The target was a DUF1573 domain-containing protein from Chitinophagaceae, and the binder was a helical minibinder of 69 residues.

Target sequence: MKKLLLLASLFIGVNAFSQAPAPAQEVTPIKFEEVKHSFGQVPQSIPVTTSFTFKNTSDKPVIIENATAECGCTTPEYPKTPILKGQTGVIKVTYNAANQGKFTKNVHVKVAAVQQPVLLTIDGEVVPKKS

Starting binder: SEFERRMAEFLDQAEQLIDFIVDLKEEGELTEDIKRRILEHFRELFEKYGVPEELRREVMRIAREEMQQ

A model of the two together, with the target as the first chain:
Amino acid sequence: MKKLLLLASLFIGVNAFSQAPAPAQEVTPIKFEEVKHSFGQVPQSIPVTTSFTFKNTSDKPVIIENATAECGCTTPEYPKTPILKGQTGVIKVTYNAANQGKFTKNVHVKVAAVQQPVLLTIDGEVVPKKS
Amino acid sequence: SEFERRMAEFLDQAEQLIDFIVDLKEEGELTEDIKRRILEHFRELFEKYGVPEELRREVMRIAREEMQQ
């Protein structure tokens, strides 16, 4: 296969201009199907999980640098490997439902080389297991 | 052949990853953690596509060379 030689030739064409363009960076290269999820009413102390599916809509790979929650009550899980062009990935978010009442929790998804994190939101209302 | 089609798919993805290394390096975003995660993805691709050992060594050599400053 001659394609290994093509890999080498692609390295030669890199434009090494390191000028910082305007602080505005490219638009977010991933598109989520949804950025908000409502659990409705959930029983206290029964964790609930949802998945936020995204697609890499850019012509380059992306990598999720991290996904961070506002508190330990909310646990995000994200893919560790790059998502190649046109491929999909999933951010799973679990809420522990420990505290009764209405909740709104945010997860910030940082994509490498993209300044603005993507905001994911879950909400709902934790109700007592018994009347 | 089937082998040739599989290798073409692998090389397309490997090319994307090598270009990604170059782009991240130019942007100052190629951290040690990101390097490790990219190298692991190459290994996953090697297994997925049944890449011959000789080609694995060449791809990893190119990738690591690009990761150097």
């Amino acid at each position: 296969m001659k394609k290994l030689l093509l890999l080498a030739s692609l390295f030669i064409g890199v434009n090494a201009f390191s000028q910082a363009p305007a602080p505005a960076q490219e638009v977010t290269p991933i598109k989520f199907e949804e950025v908000k999820h409502s659990f409705g009413q959930v029983p206290q102390s029964i964790p609930v999980t949802t998945s936020f599916t995204f697609k890499n809509t850019s012509d380059k790979p992306v990598i999720i640098e991290n996904a961070t929650a506002e508190c330990g009550c909310t646990t995000p899980e994200y893919p560790k490997t790059p998502i190649l062009k046109g491929q999909t990935g999933v951010i799973k978010v679990t809420y522990n439902a420990a505290n009764q009442g209405k909740f709104t929790k945010n997860v910030h998804v940082k994509v490498a080389a993209v300044q603005q994190p993507v905001l994911l939101t879950i909400d709902g209302e934790v109700v007592p297991k018994k009347s | 052949s089937e082998f040739e089609r599989r290798m073409a798919e692998f090389l397309d993805q490997a090319e994307q990853l090598i270009d990604f290394i170059v782009d991240l390096k130019e942007e100052g975003e190629l951290t040690e953690d990101i390097k490790r995660r990219i190298l692991e993805h190459f290994r996953e691709l090697f297994e997925k596509y049944g890449v011959p050992e000789e080609l694995r060594r060449e791809v990893m050599r190119i990738a690591r060379e690009e990761m150097q400053q």

The site lay mostly in target loops, along the stretches K60 to E65 and K80 to K85. Target P61, I63, P82 and L84 offered nonpolar surface among charged side chains and accessible backbone groups. The binder met them with its first two helices, and its D23 formed a salt bridge with target K60.

All structures and binding changes here were computed, not measured. Each candidate was built from and compared with the template, the best design up to that point.

## Candidate 1: F20W

Binder F20, in helix 1, rested against target P61, V62, I63 and P82. The F20W mutation was predicted to compromise affinity severely. Tryptophan kept the prolines and I63 but lost V62. The binder shifted, and its R37 lost a hydrogen bond to the backbone of target K80. The larger ring probably fitted this patch less well.

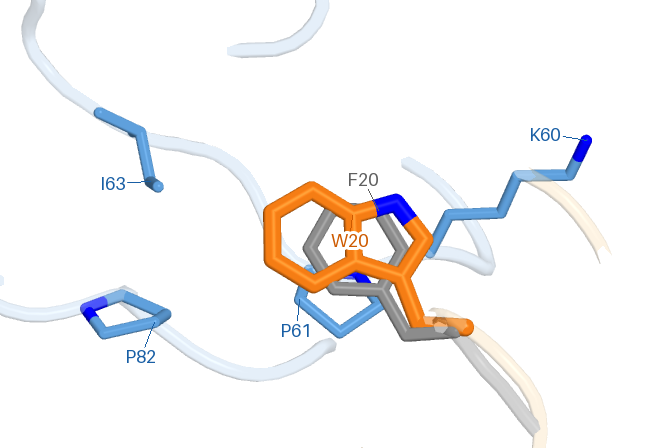
F20W near target K60, P61, I63 and P82, with the old binder laid onto the new pose, the old side chain gray, the new one orange and target residues blue. The close-ups each come from a single predicted structure, whose polar contacts are dashed; the text follows the consensus of the predictions, so the two can differ.

## Candidate 2: E40M

Binder E40, in helix 2, had no consistent contact with the target. Scoring E40M suggested essentially unchanged binding, and the template was kept. Methionine reached target T81, and in the shifted pose binder I18 met target L4 and binder I38 met target I63. These extra contacts apparently added little.

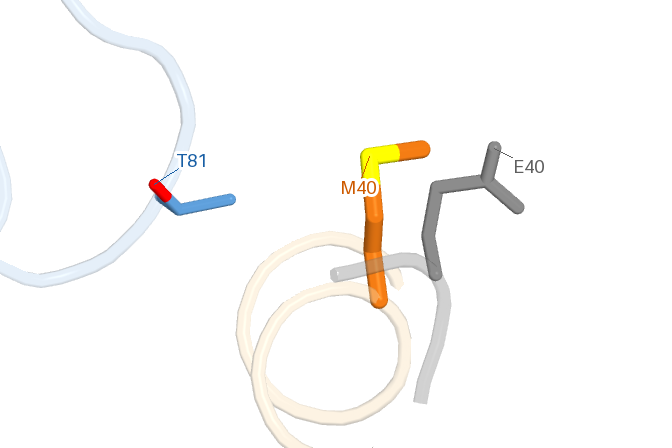
E40M beside target T81.

## Candidate 3: Q13M/Q68A

Binder Q13, in helix 1, lay against target L84, while Q68, in helix 3, made no lasting target contact. In terms of predicted binding, Q13M/Q68A was an improvement, and it became the template.

M13 still touched target L84, and A68 stayed out of the interface. As the pose shifted, binder I38 gained contact with target I63 and binder R37 lost it. Methionine is a reasonable neighbour for leucine, but the gain could not be assigned to either mutation.

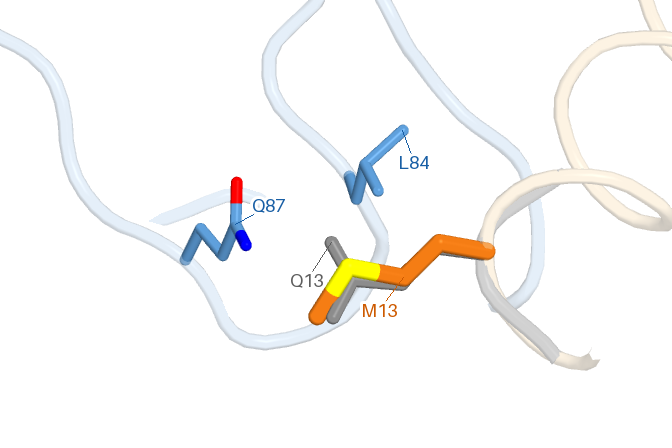
Q13M near target L84 and Q87, with the old binder laid onto the new pose.

## Candidate 4: I34K

Binder I34, in helix 2, leaned on target I63. Introducing I34K lowered the predicted affinity, and the mutation was not kept. Lysine held on to I63 and added a salt bridge with target E65. However, the binder moved, separating its Q16 from target P61, its F20 from target V62 and its E29 from target A113. On this template, the lost packing may have outweighed the new charge pair.

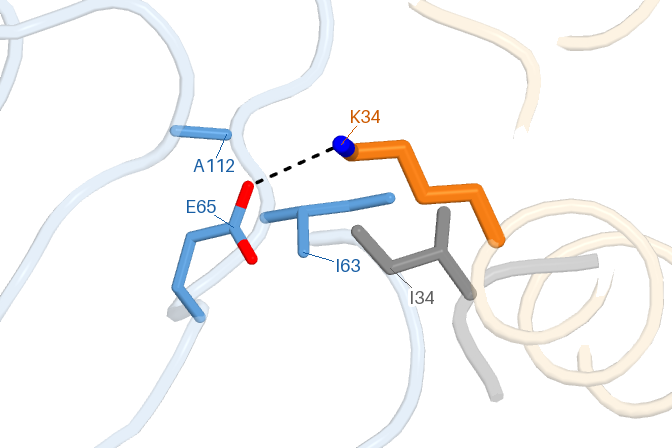
I34K with target I63, E65 and A112.

## Candidate 5: H41G

Binder H41, in helix 2, sat against target T81 and P82. Relative to the template, H41G made a better predicted binder, and it was carried forward along with Q13M/Q68A.

Glycine only grazed those residues, but in the new pose binder E40 and E44 both reached target T81, E44 with a hydrogen bond. Glycine usually costs a helix some stability. Here, removing the side chain probably let the neighbouring turns settle against the target loop.

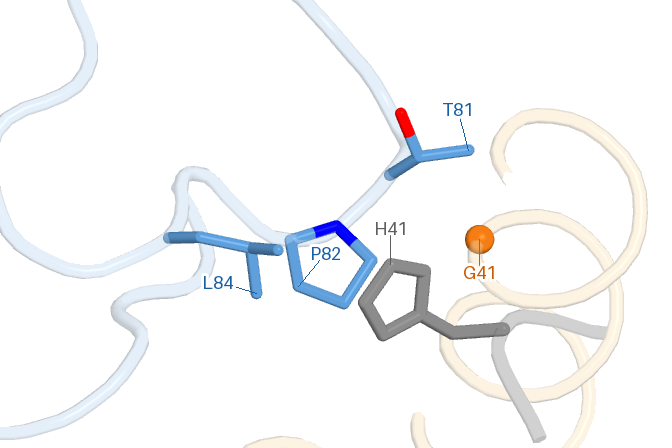
H41G with target T81, P82 and L84.

## Candidate 6: I34K/R36E/Y49K

Of these helix 2 residues, I34 touched target I63, while R36 and Y49 had no regular partner on the target. The I34K/R36E/Y49K mutations sharply compromised modelled affinity.

K34 paired with target E65 but did not pack against I63, and E36 and K49 remained outside the interface. Binder L17 came away from target P82 and L84, which met binder F42 instead. That rearrangement may have been costly, though this candidate alone could not show which mutation caused it.

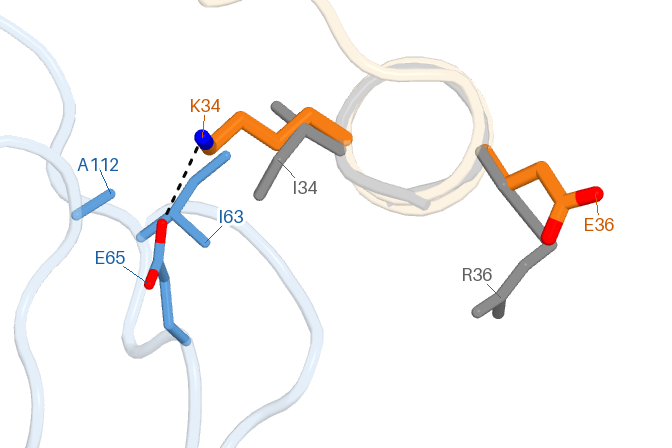
I34K and R36E, shown with target I63, E65 and A112.

## Candidate 7: L17M/R37E

Binder L17, in helix 1, covered target P82 and L84. Binder R37, in helix 2, lay along target I63 and K80 and hydrogen-bonded to the backbone of I64 and E65. Scoring L17M/R37E suggested much poorer binding.

M17 preserved the leucine's contacts, whereas E37 retained only target K80. Glutamate is shorter than arginine and cannot donate hydrogen bonds to backbone carbonyls. R37E was therefore the likelier cause, although it was not tested alone.

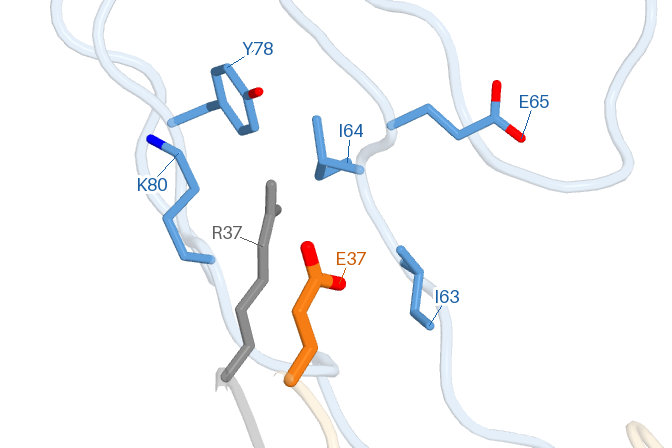
R37E among target I63, I64, E65, Y78 and K80.

## Candidate 8: R37Q/I38Y/E40D

Along helix 2, R37 held the target backbone at I64 and E65, binder I38 brushed target I63 and P82, and binder E40 touched target T81. In terms of predicted binding, R37Q/I38Y/E40D was a large step backward.

The binder could not be placed reliably, so no new contacts could be read. Shortening two contacting side chains while enlarging another may have spoiled the fit of this helix.

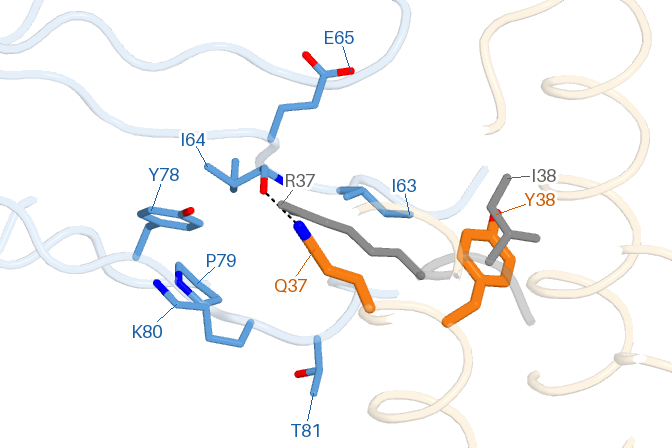
R37Q and I38Y, with target residues including I63, E65, K80 and T81.

## Candidate 9: Y49K

Binder Y49, in helix 2, had no persistent contact with the target. Introducing Y49K alone greatly lowered the predicted affinity.

K49 made no target contact either, yet the pose shifted. Binder L17 lost target P82 and L84, and binder E40 lost target T81, as in candidate 6. A new salt bridge from binder D12 to target K85 did not compensate. The tyrosine may support the binder's own helix packing, and its loss could have been enough to explain candidate 6.

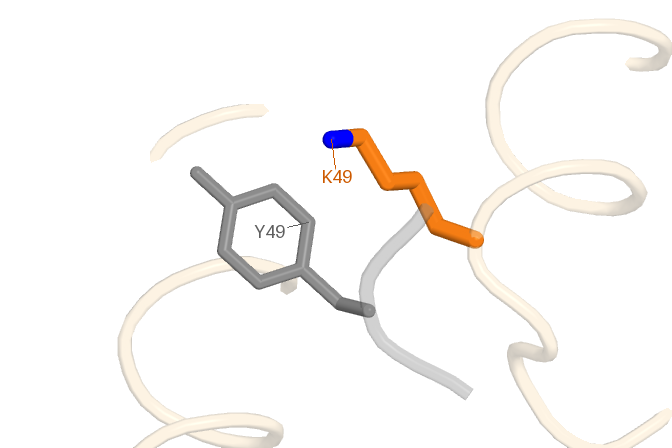
Y49K, with no target residue near enough to be drawn.

## Candidate 10: V22N/R37W

Binder V22, in helix 1, was outside the interface, while R37 combined packing against target I63 and K80 with its backbone hydrogen bonds. Relative to the template, V22N/R37W made a far poorer predicted binder.

W37 lay against target I63, E65 and K80, but the hydrogen bonds were gone. This suggested that packing could not replace the arginine's polar contacts. V22N might also have contributed, since asparagine is a poor helix former.

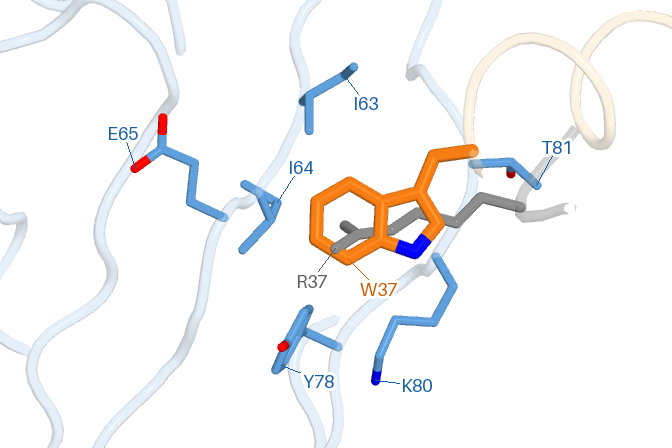
R37W among target I63, I64, E65, Y78, K80 and T81.

## Candidate 11: F42I/L45K

In helix 2, F42 had no stable target contact, and L45 touched target L84. The F42I/L45K mutations were predicted to spare affinity, and the template stayed as it was. I42 remained out of contact, K45 only skimmed L84, and binder Q16 regained packing against target K85. The L45 contact seemed dispensable, or its loss was offset.

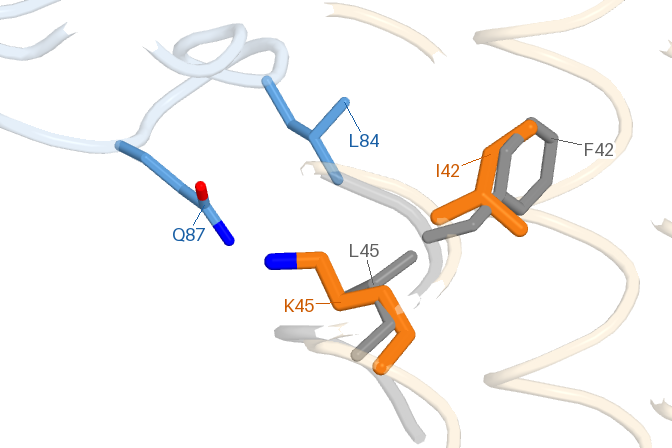
L45K and F42I, shown with target L84 and Q87.

## Candidate 12: R36E

Binder R36, in helix 2, did not engage the target. Scoring R36E suggested about the same binding, and it was not adopted. Glutamate likewise found no target partner. The position appeared to tolerate charge reversal, making it an unlikely source of the loss in candidate 6.

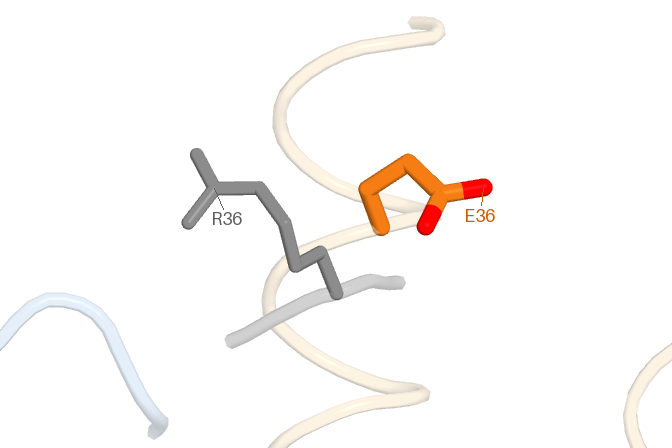
R36E, with no target residue close enough to appear.

## Candidate 13: E40N/G41W

Binder E40 rested on target T81, and binder G41 lightly touched T81 and P82. In terms of modelled binding, E40N/G41W fell far behind the template.

W41 contacted target T81, P82 and L84, but binder N40 and E44 no longer reached T81, and binder Q16 lost its hydrogen bond to the backbone of target K85. The bulky ring probably propped the helix away from the loop, consistent with H41G, though its effect was not separated from that of E40N.

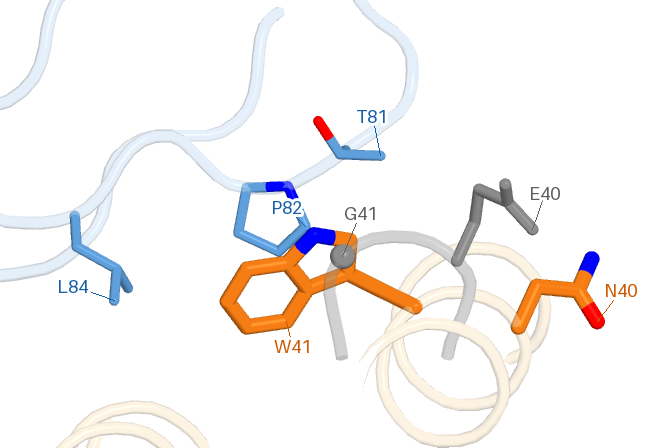
G41W and E40N beside target T81, P82 and L84.

## Candidate 14: F20L/G41V

Binder F20 lay on target P61, V62 and I63, while binder G41 just reached target T81 and P82. Introducing F20L/G41V lowered the expected affinity steeply.

No dependable pose emerged, so contacts could not explain the result. Leucine may have covered the nonpolar patch less well, and branched valine may have crowded the target loop.

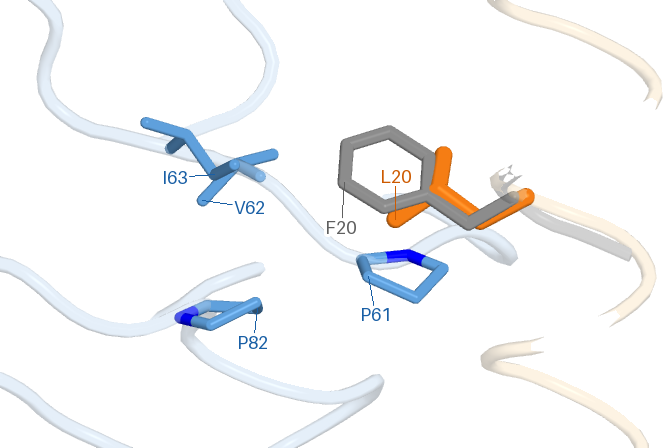
F20L near target P61, V62, I63 and P82, with the variant laid onto the earlier design's pose.

## Candidate 15: E15M/I38F

Binder E15, in helix 1, made glancing contact with target K2 and L4, as binder I38 did with target I63 and P82. Relative to the template, E15M/I38F made a much weaker predicted binder.

M15 had no consistent target contact. F38 packed more fully against target I63 and P82, but the pose changed and binder Q16 again lost its bond to the target K85 backbone. Bulk at position 38 may have displaced the binder, although an effect of E15M could not be excluded.

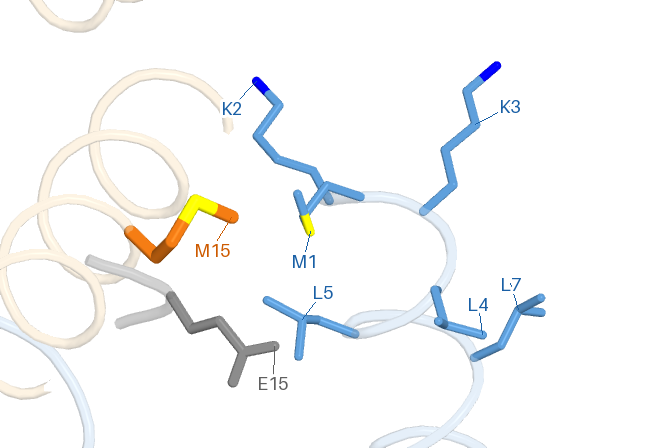
E15M near target M1, K2, K3, L4, L5 and L7.

## Candidate 16: D12E/M13Q/I34K

In helix 1, D12 had no regular target contact and M13 touched target L84. In helix 2, I34 touched target I63. The D12E/M13Q/I34K mutations boosted predicted affinity, and this candidate became the template.

E12 stayed out of contact, and the restored Q13 kept target L84. K34 both packed against target I63 and formed the salt bridge with E65. Binder Q16 gained target L84 and binder F20 gained target P82, without the losses seen in candidate 4. Lysine may have fitted better alongside G41 or the helix 1 changes, but no single mutation could be credited.

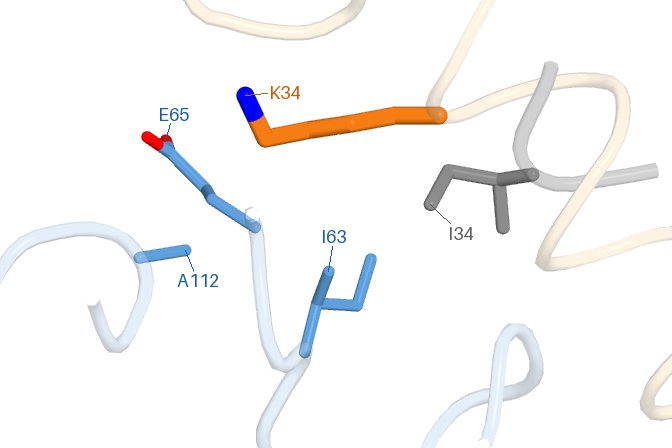
I34K beside target I63, E65 and A112.

## The resulting design

Candidate 16 was the overall best. It differed from the start by D12E/I34K/H41G/Q68A and was predicted to bind far better, with a confidently modelled interface.

Final binder: SEFERRMAEFLEQAEQLIDFIVDLKEEGELTEDKKRRILEGFRELFEKYGVPEELRREVMRIAREEMAQ

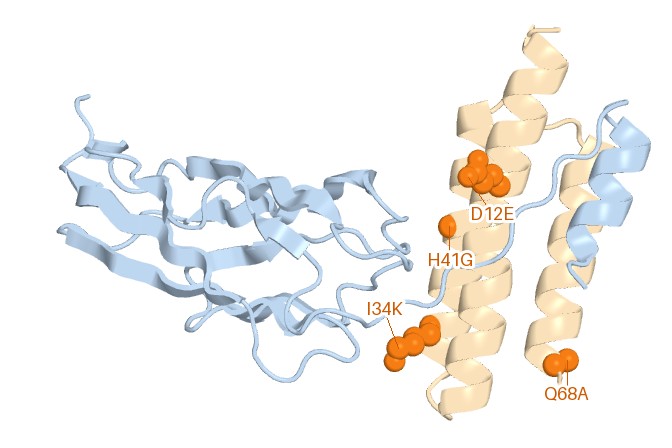
The whole final complex, with the target pale blue, the binder pale orange and side chains that differ from the start as orange spheres.

## What the target wanted

On binder helix 1, the predictions favored phenylalanine at 20 over target P61, I63 and P82, where tryptophan did much worse. The best design also kept nonpolar L17 against target P82 and L84, Q16 bonded to the target K85 backbone, and acidic D23 paired with target K60, though none of these was mutated alone. Position 13 showed no clear preference between glutamine and methionine.

On helix 2, they favored arginine at 37, donating hydrogen bonds to the target backbone at I64 and E65. They also favored glycine at 41, which apparently let binder E40 and E44 reach target T81. Lysine at 34 could pair with target E65, but its value depended on the surrounding sequence.

The predictions argued against replacing binder Y49 with lysine, despite its lack of target contact. On the evidence of combined mutations, they also argued against replacing R37 or adding bulk at 38 or 41. New contacts generally did not pay when they came at the cost of existing nonpolar packing or backbone hydrogen bonds.